# Reading the interface of a minibinder against a DUF3775 protein

A proline, with a leucine beside it, offers a small nonpolar patch in a site otherwise rich in aspartate and glutamate. The site belongs to our target, a DUF3775 domain-containing protein from Alphaproteobacteria, and our binder is a 68-residue minibinder with two helices. All structures and binding effects here are model predictions, not experimental findings.

Target sequence: MDIAVDTVCFIIGKARELVIDERETDDDDDDAPAFASSPEQDELKEFIDTLDESEQAELVALAWIGQGTFTDEDWDEAVETALEEHPKAAAEYLLSLPLLVDDLEAGLEELGLSCDDED

Starting binder: SMSERERRRLIYILQFMLPIAQRMLIRLAELIREARGNGGERRRLYRAYKRVKAAALEIQRSIRGLRQ

The predicted pose of the binder on its target:
């Protein structure tokens, strides 16, 4: 994997700020959470757009592995497919995923990686 | 036990359902943003959003479990 895990984790952190998740055990109906506005989404899009084409494809592949579309054993195939389908539009595709944070985290976990503090 | 054909069919069905749930989440998020100033409607929409999100995550876990 050519993209640094720290880079993926930065993206996950920024994406989490765009979508407010509440614990599912809490049904308190005080306030509905505010969803992030377009400027924060544009900043994340621009950051992803600065990554190399291969790094962008690896982000898409991670999301697909998290979704179960590919397994970790299919890494090379997933990356190659992402290059063919989203060569320079990975950011738009990724930001269209409503579960992007969960997808990337599950994808890292399937590869034996995580964003938790080092070991 | 479950045959390989049955497993593949379940994966295909779940993979078909996942985009539907994802589109519902996108639309629910839009509706919640549009309902600012109407707390009762926003709470109802957010409750639906949480339920659809939980279902989508369960679909993803099921696909991964069937694939190993």
């Amino acid at each position: 994997m050519d993209i640094a895990v720290d880079t993926v984790c930065f993206i996950i952190g920024k994406a989490r700020e765009l979508v407010i998740d509440e614990r599912e055990t809490d049904d308190d109906d005080d306030d509905a959470p505010a969803f992030a506005s377009s400027p924060e989404q544009d900043e994340l899009k621009e950051f992803i757009d600065t990554l190399d084409e291969s790094e962008q494809a690896e982000l898409v592949a991670l999301a697909w592995i998290g979704q179960g579309t590919f397994t970790d054993e299919d890494w090379d195939e997933a990356v190659e497919t992402a290059l063919e389908e989203h060569p320079k539009a990975a950011a738009e595709y990724l930001l269209s995923l409503p579960l992007l944070v969960d997808d990337l985290e599950a994808g890292l976990e399937e590869l034996g990686l995580s964003c938790d503090d080092e070991d | 036990s479950m045959s390989e054909r049955e497993r593949r069919r379940l994966i295909y069905i779940l993979q078909f359902m996942l985009p539907i749930a994802q589109r519902m989440l996108i639309r629910l998020a839009e509706l919640i943003r549009e309902a600012r100033g109407n707390g009762g409607e926003r709470r109802r929409l957010y409750r639906a959003y949480k339920r659809v999100k939980a279902a989508a995550l369960e679909i993803q876990r099921s696909i991964r479990g069937l694939r190993q």

At the start, binder helix 1 covers that patch, target P98 and L99, while helix 2 reaches target D102, D103 and E110. Each trial edits the best binder so far, called the parent sequence, and only improvements are carried forward.

## 1. A56L and Q60Y

In helix 2, A56 grazes target L99, while Q60 rests on target Q67 and hydrogen-bonds to target D103. The edited form is predicted to perform worse than the parent sequence. It has no reliable placement. Added bulk may crowd the interface, but neither edit is tested alone.

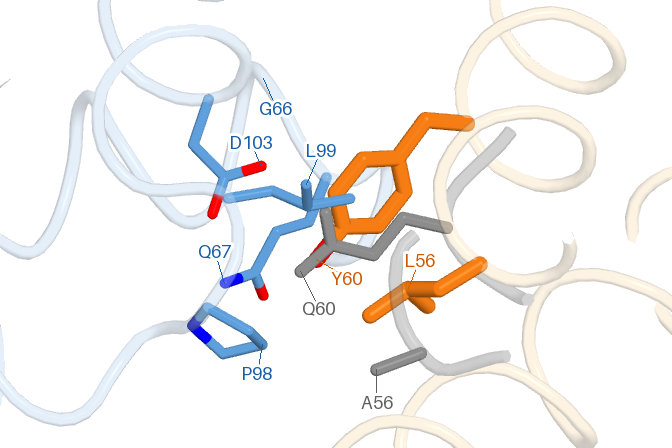
Q60Y and A56L near target Q67, L99 and D103, with old side chains gray, new ones orange and target residues blue. In every panel, a dashed line is a polar contact in that particular model; some don't hold up in repeat predictions, and the text doesn't count them.

## 2. A29T

A29, in helix 1, has no steady target contact. The predicted consequence of A29T is preserved binding. Threonine meets target F35, apparently for little benefit, so alanine stays.

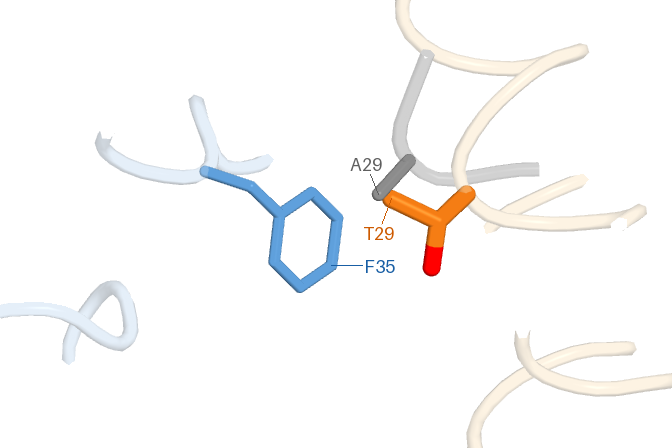
A29T beside target F35.

## 3. Y49R

The binder is changed by Y49R, at a helix 2 position without a consistent target partner. What follows in the model is impaired binding. No dependable pose emerges, leaving the cause open; the ring might support the binder's own fold.

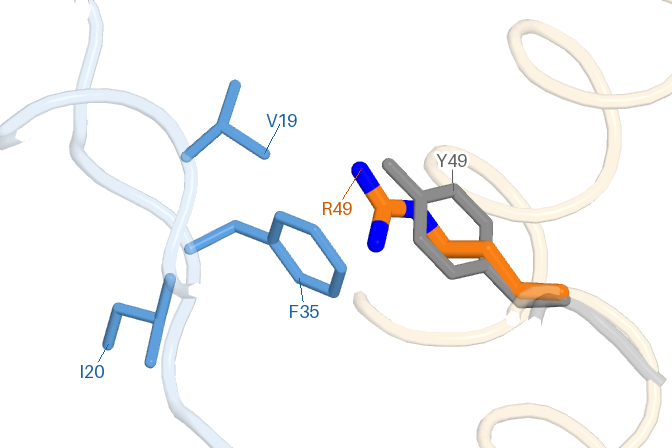
Y49R, overlaid on the parent pose, near target V19, I20 and F35.

## 4. A29D and R42K

Neither A29 nor helix 2's R42 steadily touches the target. Together, these edits seem unfavorable to predicted binding. The complex becomes uncertain. Aspartate may be repelled by the acidic site, though R42K could also contribute.

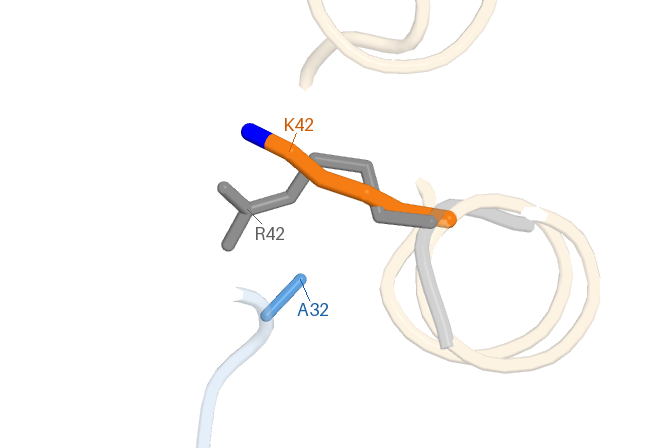
R42K, overlaid on the parent pose, near target A32.

## 5. Q60M

Q60, the partner of target Q67 and D103, now changes alone. Q60M probably makes no difference to modelled binding, and glutamine stays. Methionine lies against both partners without the hydrogen bond, while binder Y46 loses target E22. A flexible chain of similar reach may be enough here.

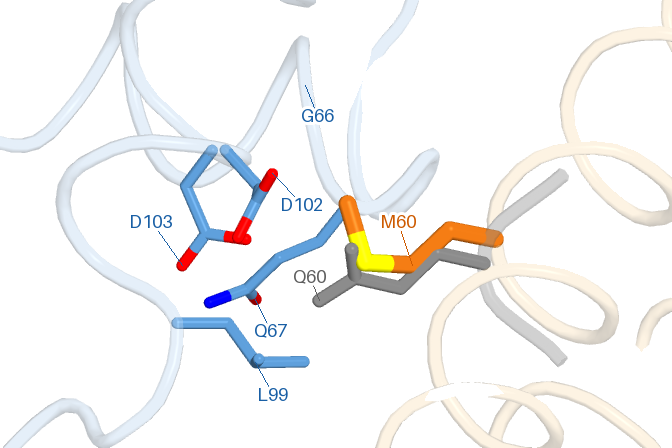
Q60M near target Q67 and D103.

## 6. K50R and Q68R

K50, in helix 2, lacks a steady contact, and the terminal Q68 brushes target E110. This form is predicted to perform far better, and it becomes the parent sequence. Yet R50 only skims target R23, and R68 target E110, so contacts do not explain the gain. Extra positive charge may suit the acidic surface, but we cannot credit either edit alone.

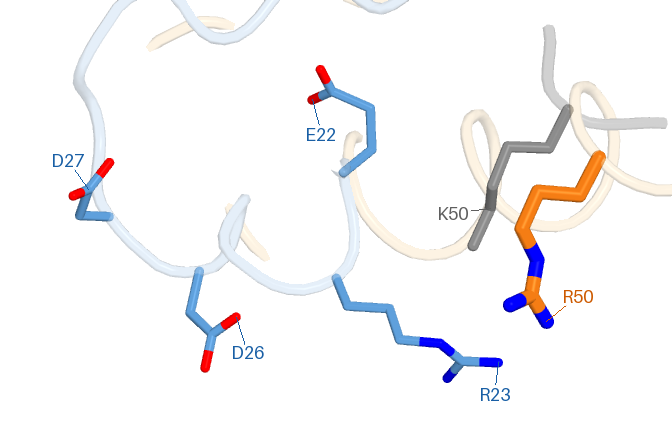
K50R near target E22, R23, D26 and D27.

## 7. L18P and R42K

Binder L18, in helix 1, now lightly touches target Q67, and R42 grazes target D30 and D31. The computed consequence of the pair is weakened binding. P18 has no steady contact, while K42 hydrogen-bonds to the backbone of target D31. Proline plausibly distorts the helix, although the two effects are not separated.

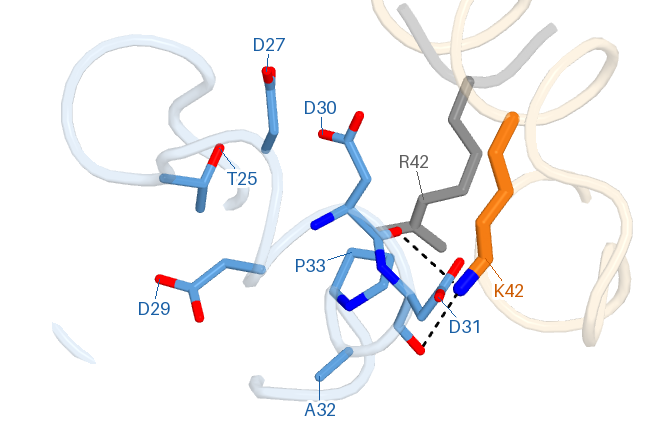
R42K near target D29, D30 and D31.

## 8. L25G and Y49A

These edits remove two large side chains: helix 1's L25, lying over target P98 and L99, and Y49, just reaching that proline. What follows is a severe predicted impairment. The binder cannot be placed with confidence. Lost nonpolar packing and glycine's low helix propensity are both possible causes.

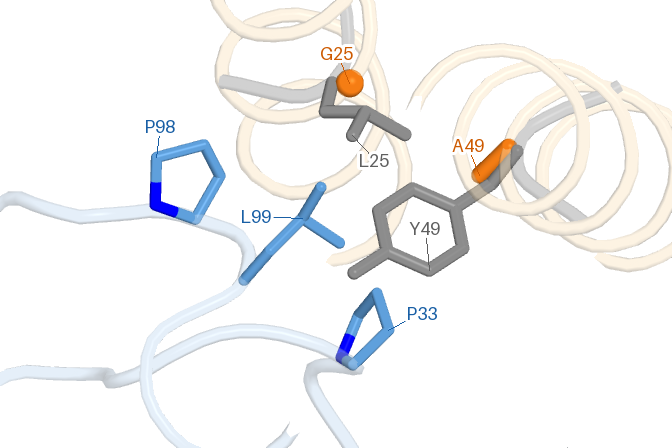
L25G and Y49A, overlaid on the parent pose, near target P33, P98 and L99.

## 9. R43K

R43, in helix 2, makes glancing contact with target D26. R43K seems inconsequential for predicted binding and is not kept. Lysine brushes target D27 instead, suggesting that either cation serves beside this acidic loop.

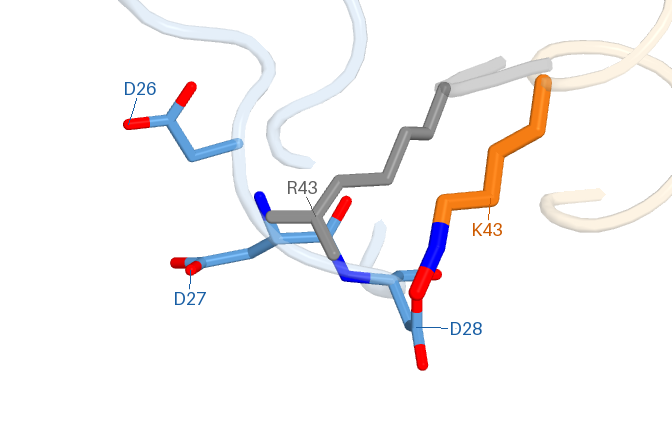
R43K beside target D26, D27 and D28.

## 10. Y49L

Y49 sits at the edge of target P98. Y49L probably impairs binding, according to the model. Leucine settles against target I20, so a new contact need not mean a better design. Since arginine also fares worse, the aromatic ring may supply a shape that neither replacement matches.

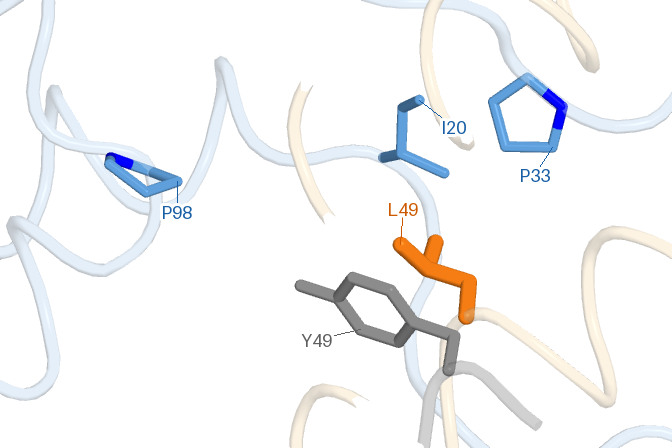
Y49L near target I20, P33 and P98.

## 11. K53Q

K53, in helix 2, lies along target L99 and forms a salt bridge with target D102. The K53Q form is expected to bind far worse than the parent sequence. No reliable pose is found. Lysine likely does two jobs, packing with its hydrocarbon stem and pairing with its charged tip, and glutamine is shorter and neutral.

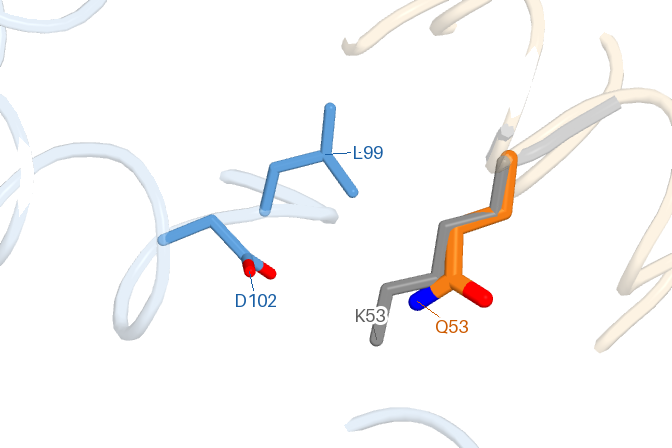
K53Q, overlaid on the parent pose, near target L99 and D102.

## 12. Q22F

Binder Q22, in helix 1, rests against target P98. The predicted consequence of Q22F is greatly weakened binding. The docking becomes uncertain. Aromatic rings often stack well on proline, but there may be too little room here.

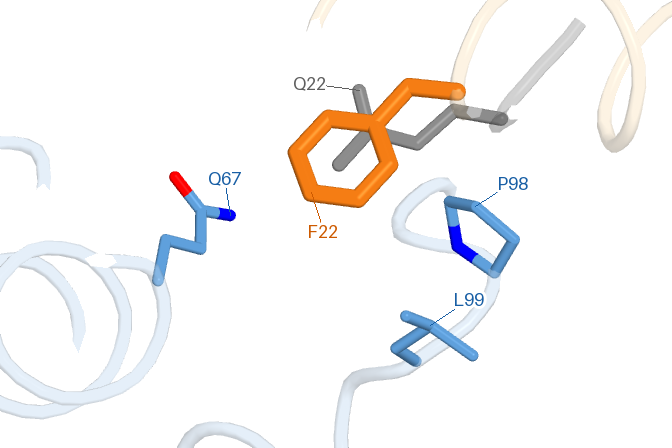
Q22F near target Q67, P98 and L99.

## 13. P19D

The binder is changed by P19D, at a helix 1 position with no steady target contact. Predicted binding is enhanced, and the edit joins the parent sequence. Aspartate finds no partner either, so contacts offer no explanation. Removing proline restores a backbone hydrogen-bond donor and may steady the helix.

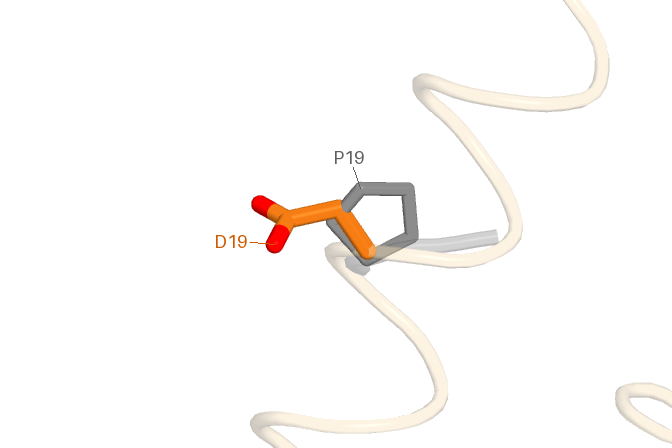
P19D, with no target residue close enough to draw.

## 14. R67Y

Binder R67, at the end of helix 2, hydrogen-bonds to the backbone of target G68 and leans on target T71. R67Y seems strongly unfavorable to predicted binding. Tyrosine keeps the packing but loses the hydrogen bond, which likely anchors this end of the helix. A new salt bridge from binder K53 to target E22 does not compensate.

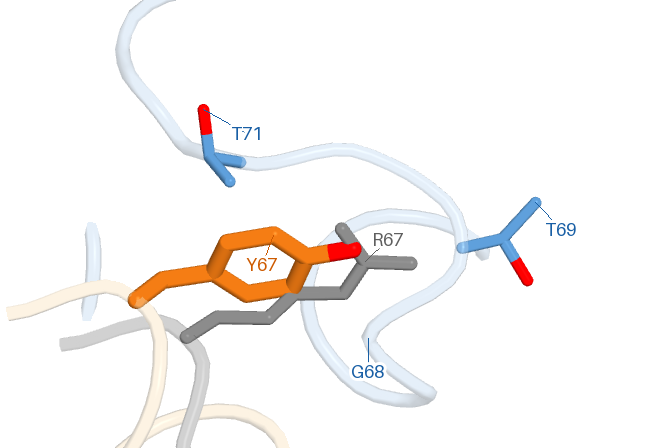
R67Y near target G68, T69 and T71.

## 15. Y46I

Y46, in helix 2, sits against target I20. Y46I probably improves binding by a wide margin in the model, and it is carried forward. Isoleucine meets target E22, and other contacts appear: binder R36 hydrogen-bonds to the backbone of target D30, binder R43 pairs with target D26, and binder R47 lies against target E24. The smaller side chain may let the acidic loop approach these arginines.

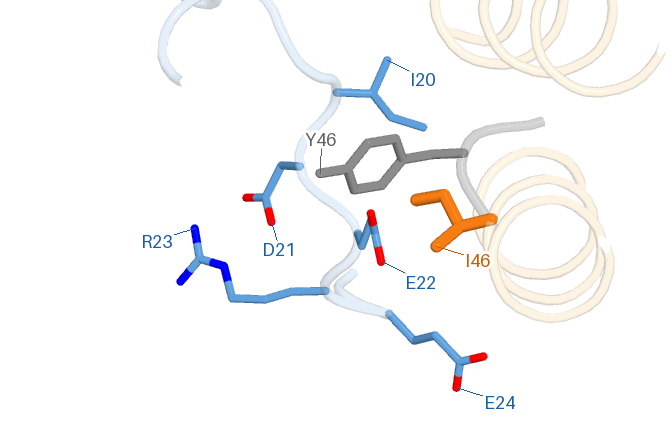
Y46I beside target residues I20 through E24.

## 16. R36H

R36, in the loop between the helices, now bonds to the backbone of target D30. The R36H form is predicted to perform on a par with the parent sequence, which stays unchanged. Histidine only grazes target D30, suggesting that this hydrogen bond contributes little.

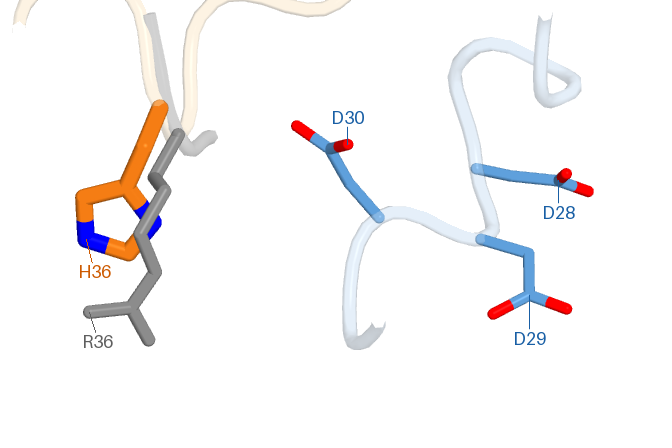
R36H near target D28, D29 and D30.

## 17. Q60N

This edit shortens Q60, still engaging target Q67 and D103, by one methylene. The computed consequence is much weaker binding. Asparagine retains target Q67 but bonds to the backbone of target G66 instead of D103. The contacts recently gained by binder R36, R43 and R47 also vanish. Given that methionine is tolerated, reach appears to matter more than the amide.

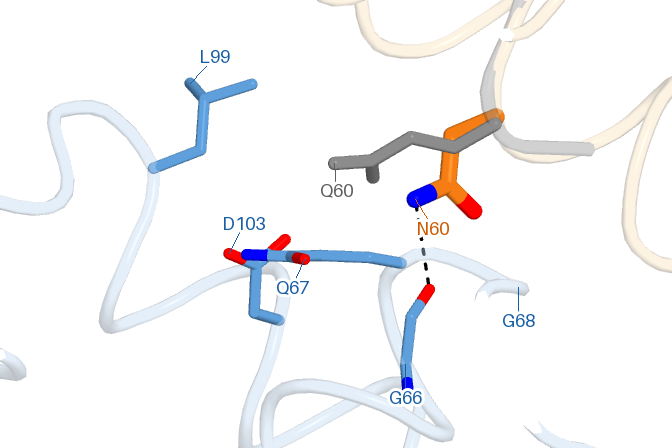
Q60N near target G66, Q67 and D103.

## 18. R64M

R64, in helix 2, hydrogen-bonds to the backbone of target G66 and lies against target E110 in a salt bridge. What follows from R64M is a large predicted impairment. The model settles on no trustworthy arrangement, probably because methionine can replace neither polar interaction.

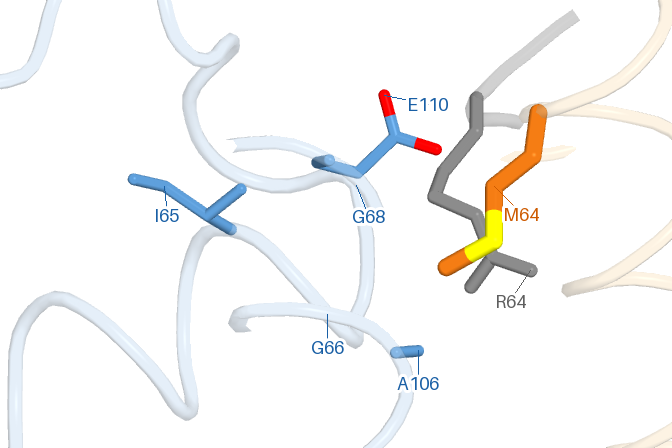
R64M near target G66, A106 and E110.

## What this target wants

The best design carries P19D, Y46I, K50R and Q68R. It has a confidently modelled interface and is predicted to bind far better than the start.

Final binder: SMSERERRRLIYILQFMLDIAQRMLIRLAELIREARGNGGERRRLIRAYRRVKAAALEIQRSIRGLRR

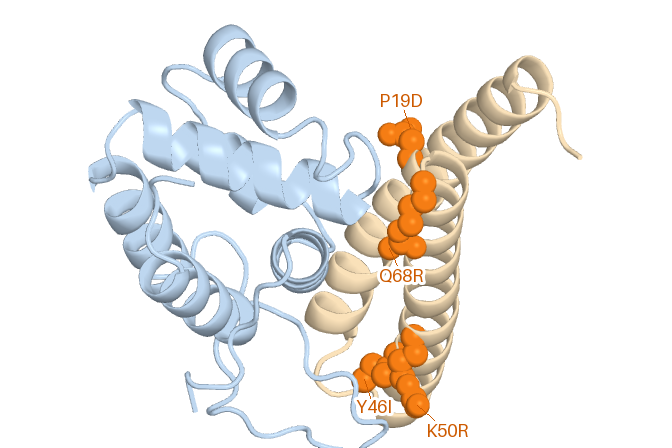
The final complex, with the target pale blue, the binder pale orange and side chains that differ from the start as orange spheres.

The predictions favor long, positive side chains along helix 2. Binder K53 bridges target E22 and D102, R64 engages target G66 and E110, and R67 bonds to the backbone of target G68. Neutral replacements at these positions are costly. Binder R43, R47 and R50 meet the target's acidic loop, apparently helped by a compact isoleucine at binder position 46.

Over target P98 and L99, the favored design keeps binder Q22, L25 and I26. Elsewhere on the binder, the predictions prefer tyrosine at 49 and a flexible chain with glutamine's reach at 60. They argue against a bulky ring at 22, a shortened side chain at 60 and, more tentatively, proline or glycine within helix 1.